# A helical minibinder against a DUF3606 protein

## The starting interface

The target is a DUF3606 domain-containing protein from Flavobacteriaceae.

Target sequence: MEDYTTLDKEYIKAFNQGYILAQETGLKADTLDKMKSDKLQKLNINSTRLNVVKLGMKQYETDQAQEKTKQKEKSHEQKHDDRSKGRSR

Starting design: SSLPIFWITKKIRELLKKLKKLIKALEAVEALESDDDDDDTEEIEEEVKEAILQFFEDALKEMDKL

A model of the two together, with the target as the first chain:
């Protein structure tokens, strides 16, 4: 009996591992894409699982970009009565 | 979103620290991306890439034990 729930857990785990790797080490999915494919094949990692790990890494990169945008909006909102009137016109 | 709580054993933390150093070294070598057909630079880059793959695999295997 095949259990699709077990497969989903393995992919969620791989995704989370990719996210943690990017967060803790700065490893990017692009860095792995630059590796030679014969060296990647030597790894004892299923290629589908490796792709899911890369997806987790990309998700961290996206989260960091969104955090940067949020920080800019917060800073702008806090200084709304300071210099904007002193500009031109 | 809530991230799952990640258990970081001492072994996993050490692997991630070494991996982080190797990734920074690779970025430094790639920053010398001017004309670097010198044999030593390419050999160093390949050695760093192989070390990264080894620590990457080891880190994933240790995290799988959690």
């Amino acid at each position: 009996m095949e259990d699709y729930t077990t497969l989903d857990k393995e992919y969620i785990k791989a995704f989370n591992q990719g996210y943690i790797l990017a967060q803790e080490t700065g490893l990017k999915a692009d860095t792995l894409d630059k590796m030679k494919s014969d060296k990647l094949q030597k790894l004892n990692i299923n290629s589908t699982r490796l792709n899911v790990v890369k997806l987790g890494m990309k998700q961290y990169e996206t989260d960091q970009a969104q955090e940067k945008t949020k920080q800019k909006e917060k800073s702008h909102e806090q200084k709304h009565d300071d210099r904007s009137k002193g500009r031109s016109r | 979103s809530s991230l799952p709580i990640f258990w970081i054993t001492k072994k996993i933390r050490e692997l991630l620290k070494k991996l982080k150093k190797l990734i920074k070294a690779l970025e430094a070598v790639e920053a010398l991306e001017s004309d670097d057909d010198d044999d030593d630079t390419e050999e160093i880059e390949e050695e760093v890439k192989e070390a990264i793959l080894q620590f990457f695999e080891d880190a994933l295997k240790e995290m799988d034990k959690l």

The 66-residue binder meets the target with two helices. On helix 1, Leu16, Leu19, Lys20 and Ile23 gather around target Thr25, and Glu30 pairs with target Lys34. Helix 2 lays Leu53, Phe56, Leu60 and Met63 along a largely hydrophobic surface that includes target Leu21, Leu27, Leu32, Met35 and Leu43. Near its end, Asp64 forms salt bridges with target Lys13 and Arg49 and a hydrogen bond with target Gln17.

All structures and binding effects here come from computation rather than measurement. Mutations are always in the binder, and each mutant is compared with the working design, the best one so far.

## Helix 2 and the amino terminus

We begin with I23K+E46M+I52Y+L60F. Ile23 rests on target Thr25, Gly26 and Leu27, Glu46 grazes target Lys36 and Lys39, Ile52 meets target Met35, and Leu60 covers target Gln17 and Leu21. Computed binding goes down sharply, and no reliable pose emerges. A charge at a hydrophobic contact or crowding by the rings could be responsible.

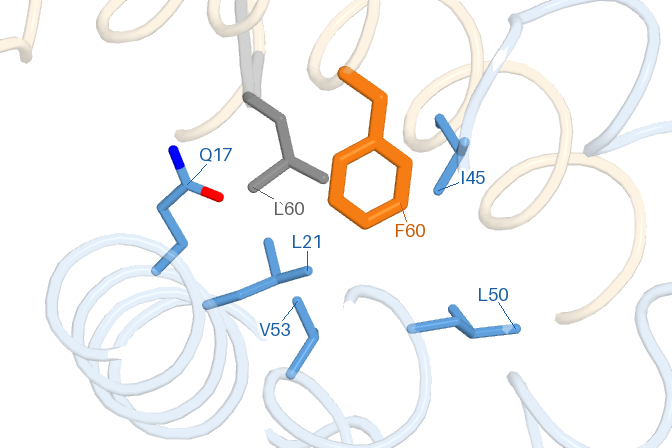
L60F near target Gln17, Leu21 and Val53, with the old side chain gray, the new one orange and target residues blue. Only one of the repeated predictions is pictured each time, with dashes for its possible hydrogen bonds; the description keeps to bonds found in a majority of the models.

In P4Q+K49W+I52W+E57W, Pro4 has no stable partner, Lys49 and Ile52 lie against target Met35, and Glu57 touches target Leu43 and hydrogen-bonds to the backbone of target Asn44. This mutant is expected to be a far weaker binder and cannot be placed with confidence. Three tryptophans may be too bulky for this face.

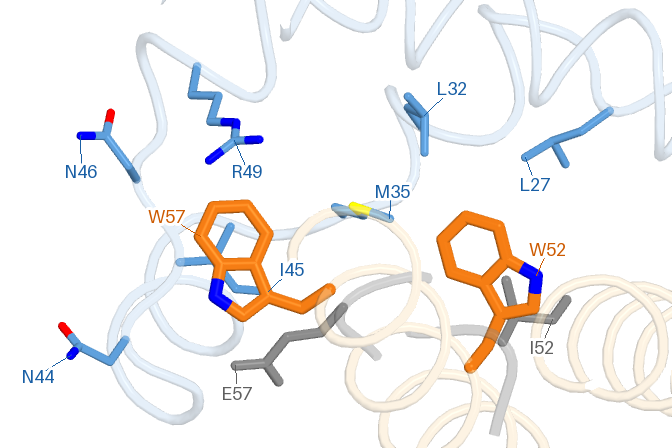
E57W and I52W with target Leu27, Met35, Asn44 and Ile45.

S2N replaces a serine that makes no lasting contact with the target. Computed binding is essentially unchanged. The asparagine finds no partner either, and the starting sequence remains the working design.

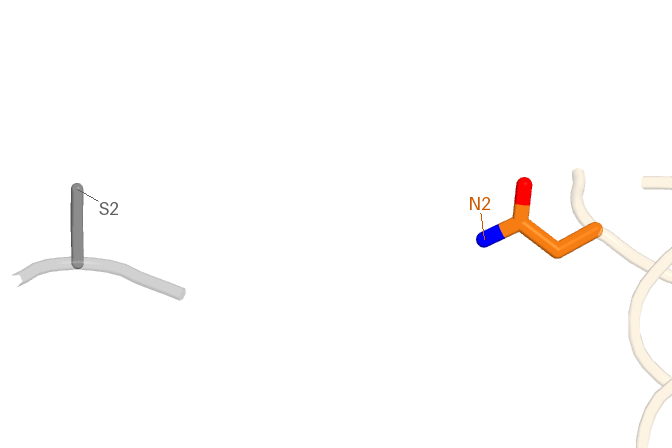
S2N, with the old binder laid onto the new pose and no target residue close enough to draw.

## The carboxy-terminal half of helix 2

L19F+L60S+K61N+D64W alters Leu19 on target Thr25, Leu60 on target Gln17 and Leu21, Lys61 at the edge of target Asn44, and Asp64 between target Lys13 and Arg49. The combination is computed to be strongly unfavorable, with no dependable pose. Losing a hydrophobic contact and the aspartate's salt bridges together is a plausible cause.

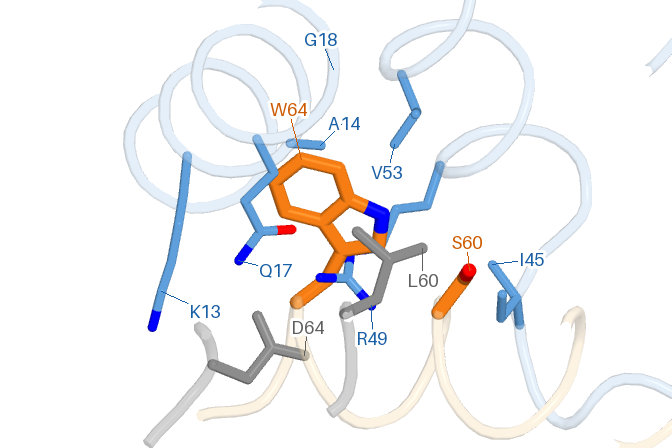
L60S and D64W, laid onto the earlier design's pose, near target Lys13, Gln17 and Arg49.

Next comes E30A+K49R+M63K+D64G. Glu30 pairs with target Lys34, Lys49 touches target Met35, Met63 lies on target Gln17 and Leu21, and Asp64 binds the basic pair. Computed binding goes down a long way. The pose shifts, Ala30 and Gly64 lose touch with the target, and Lys63 only brushes target Lys13. Arg49 of the binder keeps the methionine contact but nears target Lys39. Trading acids for bases probably suits this lysine-rich surface poorly.

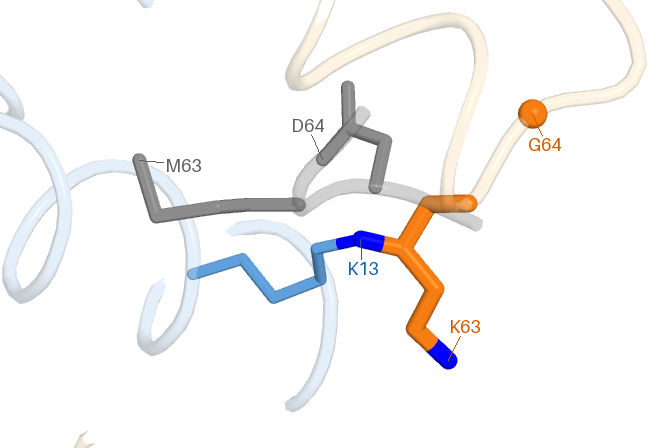
M63K and D64G near target Lys13, with the old binder laid onto the new pose.

E46W+E57H+D64W+L66Y replaces Glu46 near target Lys36 and Lys39, Glu57 at target Leu43 and Asn44, Asp64, and Leu66, which skims target Lys13. The mutant is inferior by the score. Trp46 has no steady contact, His57 hydrogen-bonds to the backbone of target Leu43, and Tyr66 stays peripheral. Trp64 lies against target Lys13, Ala14, Gln17 and Arg49, but this packing apparently fails to make up for what is lost, including the salt bridges.

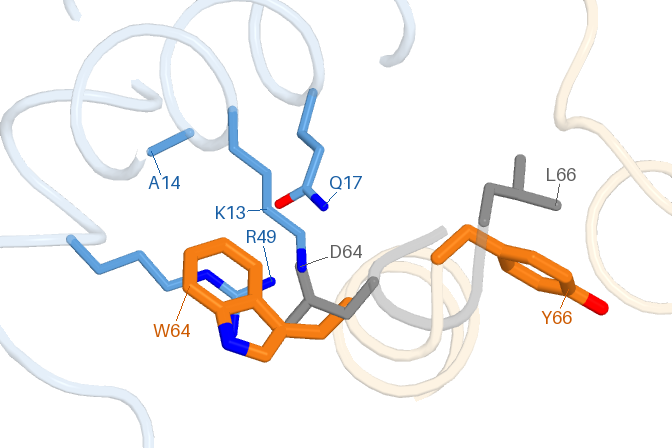
D64W and L66Y with target Lys13, Ala14, Gln17 and Arg49.

Consider L3M+K49Q+I52M+L60I. Leu3 has no regular partner, Lys49 and Ile52 share target Met35, and Leu60 meets target Gln17 and Leu21. Computed binding holds level, so the mutations are not kept. Gln49 adds a hydrogen bond to target Lys39, while Glu50 loses its salt bridge there. Met52 makes only light contacts, and Ile60 sits on target Leu21 and Val53. Positions 52 and 60 seem to accept nonaromatic hydrophobes of similar size.

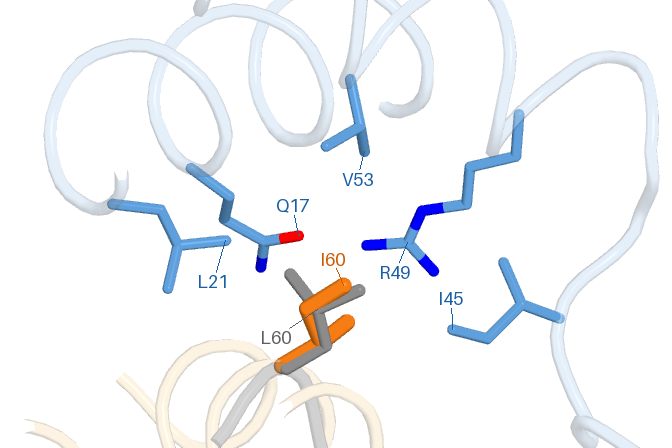
L60I with target Gln17, Leu21 and Val53.

M63Q changes only the methionine lying across target Gln17 and Leu21. It is expected to be a much weaker binder, and the prediction settles on no trustworthy pose. Glutamine is similar in length but polar, so hydrophobic cover of target Leu21 probably matters. That would also fit the earlier mutant carrying Lys63.

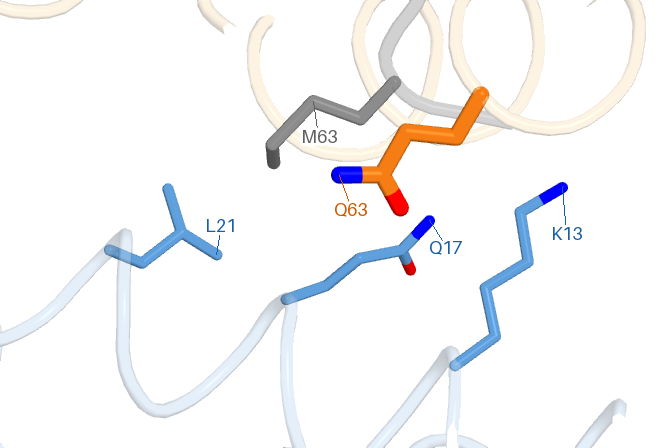
M63Q, laid onto the earlier design's pose, with target Lys13, Gln17 and Leu21.

## Helix 1 and the edges of the interface

F6Y+L16V+L19I+L26P involves Phe6, which has no steady contact, Leu16 on target Glu24 and Thr25, Leu19 on target Thr25, and Leu26, just reaching target Thr31. Computed binding goes down steeply, leaving no credible pose. Proline interrupts helical hydrogen bonding and beta-branched residues favor helices less than leucine does, so helix 1 itself may suffer.

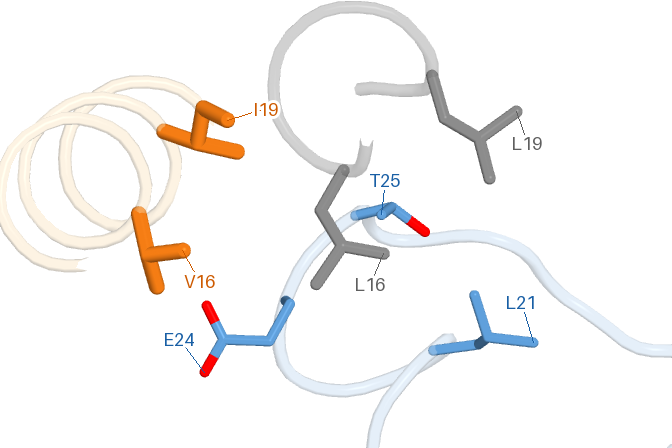
L16V and L19I, laid onto the earlier design's pose, with target Leu21, Glu24 and Thr25.

K49R by itself swaps the lysine on target Met35 for another long base. The change is computed to be neutral. Arginine keeps that contact, Glu46 settles against target Lys36, and Glu30 loses its salt bridge, which suggests that bridge is dispensable. K49R alone therefore does not explain the earlier loss with E30A+K49R+M63K+D64G.

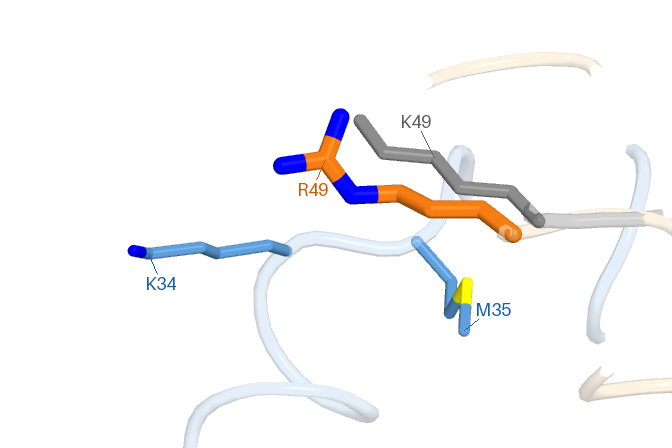
K49R with target Lys34 and Met35.

L3Y puts a ring in place of a leucine with no stable target contact. The score is about the same. Tyrosine brushes target Ile20 and Gln23, probably too lightly to matter.

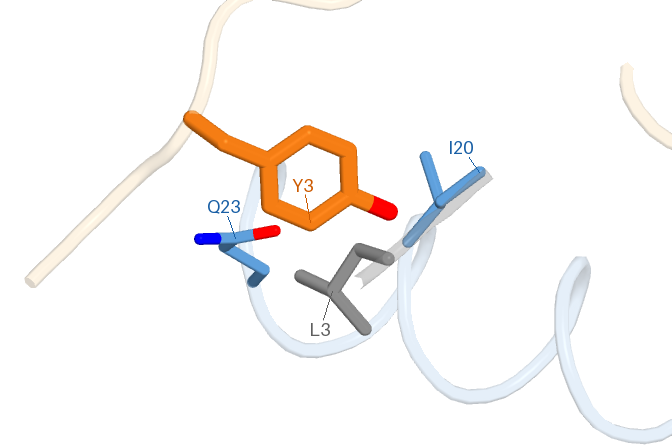
L3Y near target Ile20 and Gln23, with the old binder laid onto the new pose.

F6Y, now alone, adds a hydroxyl to a ring that has no lasting partner. Computed binding hardly moves. Tyr6 is equally unengaged, which points to the other mutations in F6Y+L16V+L19I+L26P as the source of that loss.

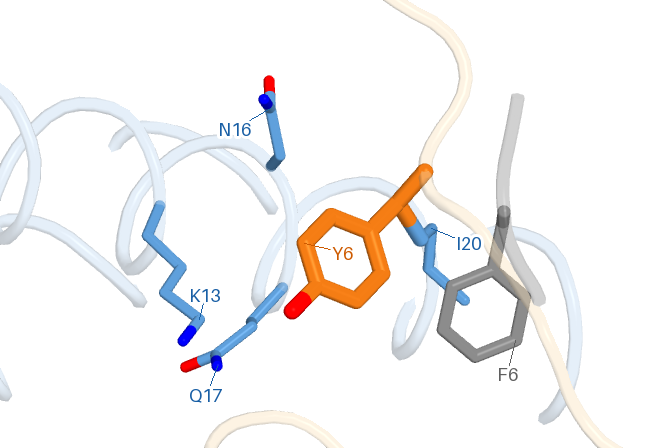
F6Y with target Lys13, Asn16, Gln17 and Ile20.

F6M+K20Y+E30K+L53M changes the unengaged Phe6, Lys20 on target Thr25, Glu30 opposite target Lys34, and Leu53 among target Met35, Lys39, Leu40 and Leu43. Together they are computed to be unfavorable. Tyr20 keeps its contact, Met6 and Lys30 have none, and Met53 no longer reaches target Leu43. Phe56 also slips off target Ile45. Looser packing or the charge reversal could account for the decline.

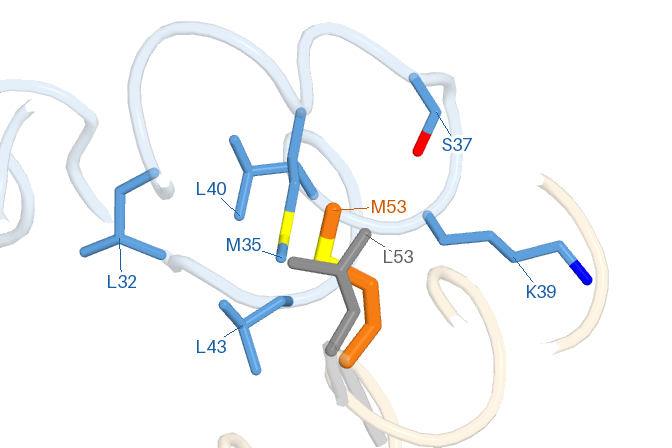
L53M with target Met35, Lys39, Leu40 and Leu43.

K20P replaces the lysine resting on target Thr25. The mutant is far inferior by the score and has no convincing pose. Since tyrosine can hold this contact, the likely cause is proline distorting the middle of helix 1.

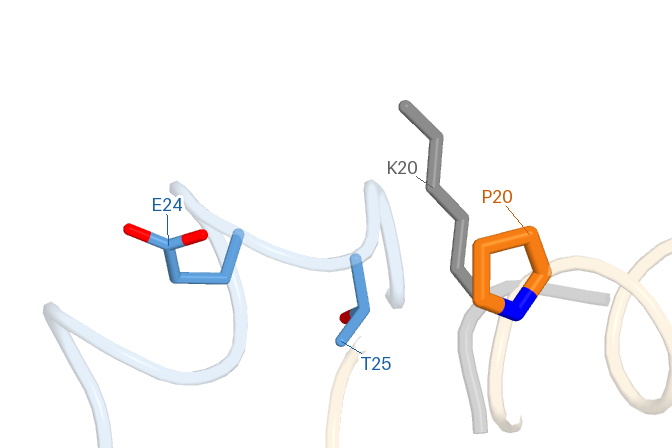
K20P with target Glu24 and Thr25.

In L3N+F6Y+E46M+A59L, Leu3 and Phe6 lack steady partners, Glu46 grazes target Lys36 and Lys39, and Ala59 barely reaches target Leu21. A weaker binder is expected. Asn3 and Tyr6 stay unengaged and Leu59 remains marginal. Met46 leans on target Lys39, but Glu50 loses its salt bridge to that lysine and Leu60 leaves target Leu21. Either disturbance may contribute.

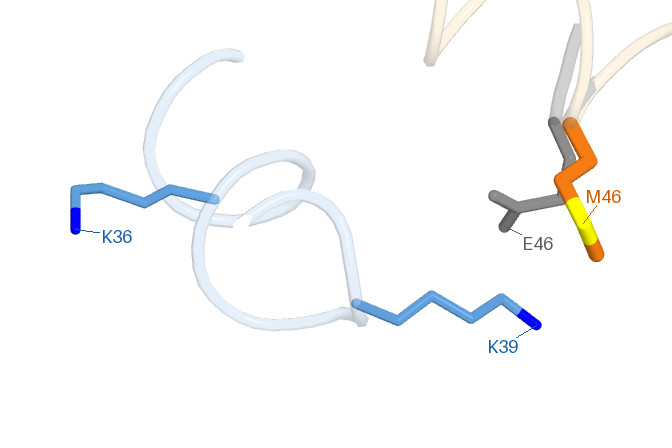
E46M with target Lys36 and Lys39.

P4Y replaces a proline near the amino terminus that has no stable target contact. Computed binding goes up, and this mutant becomes the working design. Tyr4 has no steady partner either, so the contacts do not explain the gain. An effect on the binder's own conformation is possible.

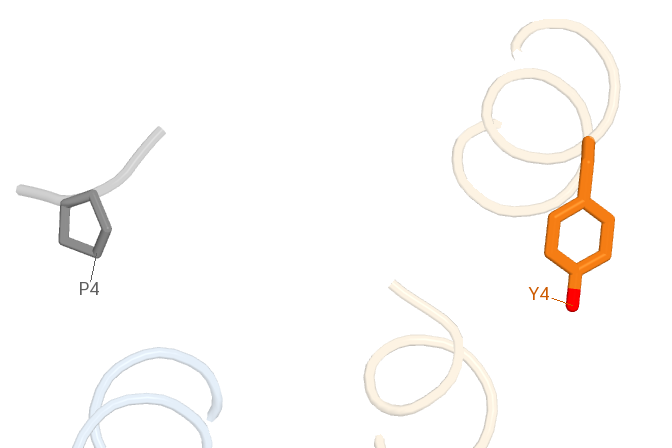
P4Y, with the old binder laid onto the new pose and no target residue near enough to show.

## The middle of helix 2

With Tyr4 in place, L19R+K20R+E57R+A59L alters Leu19 and Lys20 on target Thr25, Glu57 along target Leu43, Asn44 and Ile45, and Ala59 near target Leu21. The set is computed to be highly unfavorable, and the pose becomes uncertain. Extra positive charge against a basic target may be to blame, as may the added bulk.

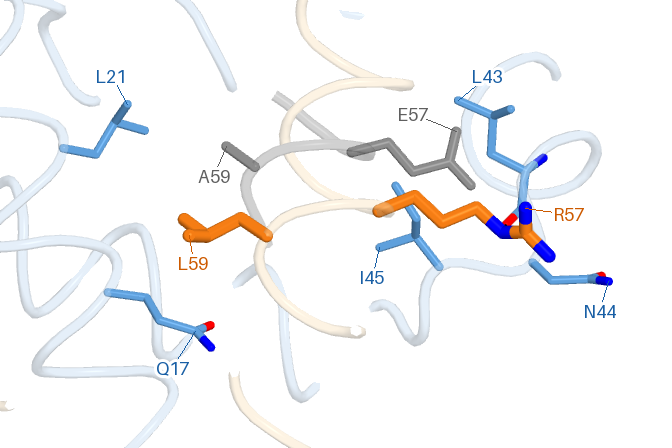
E57R and A59L with target Leu21, Leu43, Asn44 and Ile45.

Now take S2N+D40A+K49H+F56M. Ser2 and Asp40 have no regular partners and Lys49 touches target Met35. Phe56 reaches widely, to target Leu21, Leu27, Leu32, Leu43, Ile45, Leu50 and Val53. This mutant is expected to be a stronger binder and takes over as the working design.

Asn2 and Ala40 stay unengaged, His49 keeps target Met35, and Met56 retains only target Leu21, Leu27 and Leu32. Meanwhile Glu46 gains a salt bridge to target Lys36 and lies against target Lys39. Flexible methionine and less positive charge at position 49 may let helix 2 seat better. S2N was neutral alone, and none of the others can be credited individually.

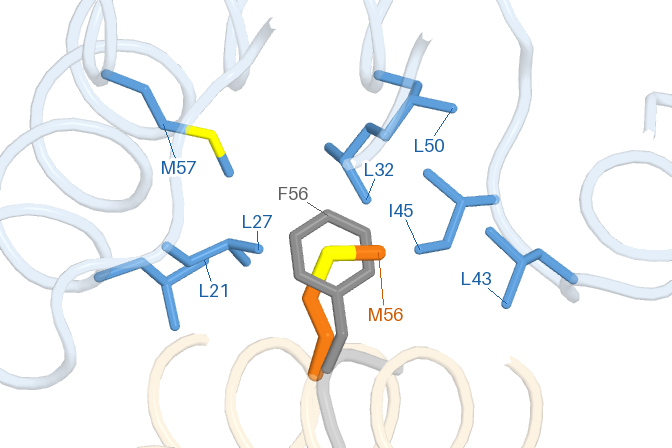
F56M with target Leu21, Leu27, Leu32, Ile45 and Leu50.

E46Y replaces the glutamate that now pairs with target Lys36 and touches target Lys39. Computed binding goes down, so Glu46 stays. Tyrosine packs against target Lys39 and makes a backbone hydrogen bond with it, but the salt bridge is gone. An acid appears to suit these lysines better, consistent with the mutants carrying Met46 or Trp46.

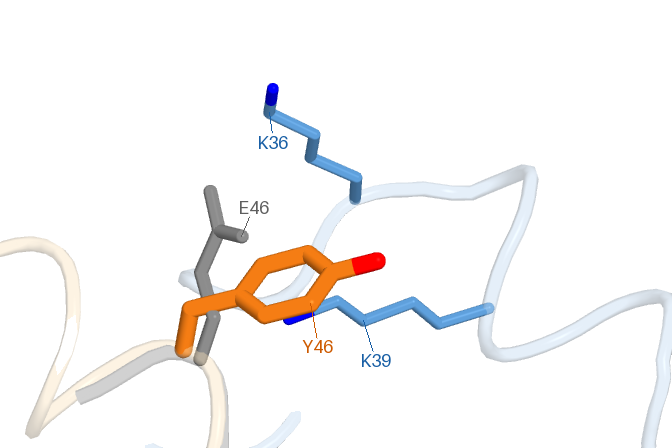
E46Y with target Lys36 and Lys39.

## The whole interface

The best design carries S2N+P4Y+D40A+K49H+F56M. It is expected to be a much stronger binder than the start, and its interface is predicted with confidence.

Final design: SNLYIFWITKKIRELLKKLKKLIKALEAVEALESDDDDDATEEIEEEVHEAILQFMEDALKEMDKL

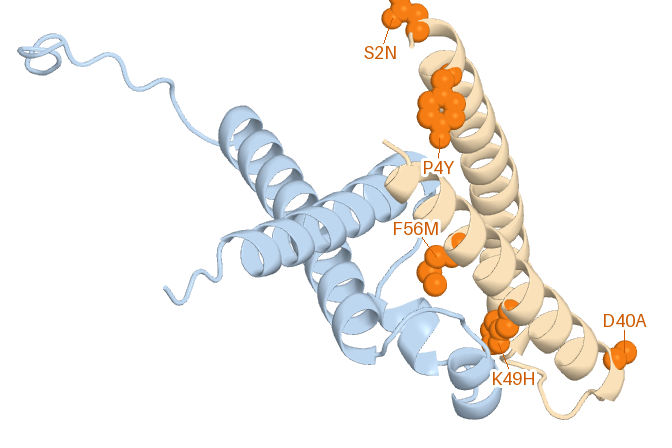
The final complex, with the target pale blue, the binder pale orange and side chains that differ from the start as orange spheres.

The predictions favor a hydrophobic stripe on helix 2, with Ile52, Leu53, Met56, Leu60 and Met63 covering the target surface from Met35 to Leu21. Moderately sized, nonaromatic side chains suit it, and the evidence for hydrophobicity is most direct at position 63. Binder position 49 accepts several polar side chains against target Met35.

Around this stripe, the predictions favor acids: Glu42 and Glu46 toward target Lys36, Glu50 toward target Lys39, and Asp64 between target Lys13 and Arg49, while Glu57 hydrogen-bonds to the backbone of target Asn44. Of these, only position 46 is tested alone. Helix 1 should stay intact, presenting Leu16, Leu19, Lys20 and Ile23 to the turn around target Thr25, and tyrosine is preferred to proline at position 4.

The predictions argue against prolines within helix 1, polar residues at position 63 and loss of the acid at 46. Less certainly, because the evidence comes from combined mutations, they disfavor aromatic rings at 52, 57, 60 and 64 and added positive charge facing the target's lysines.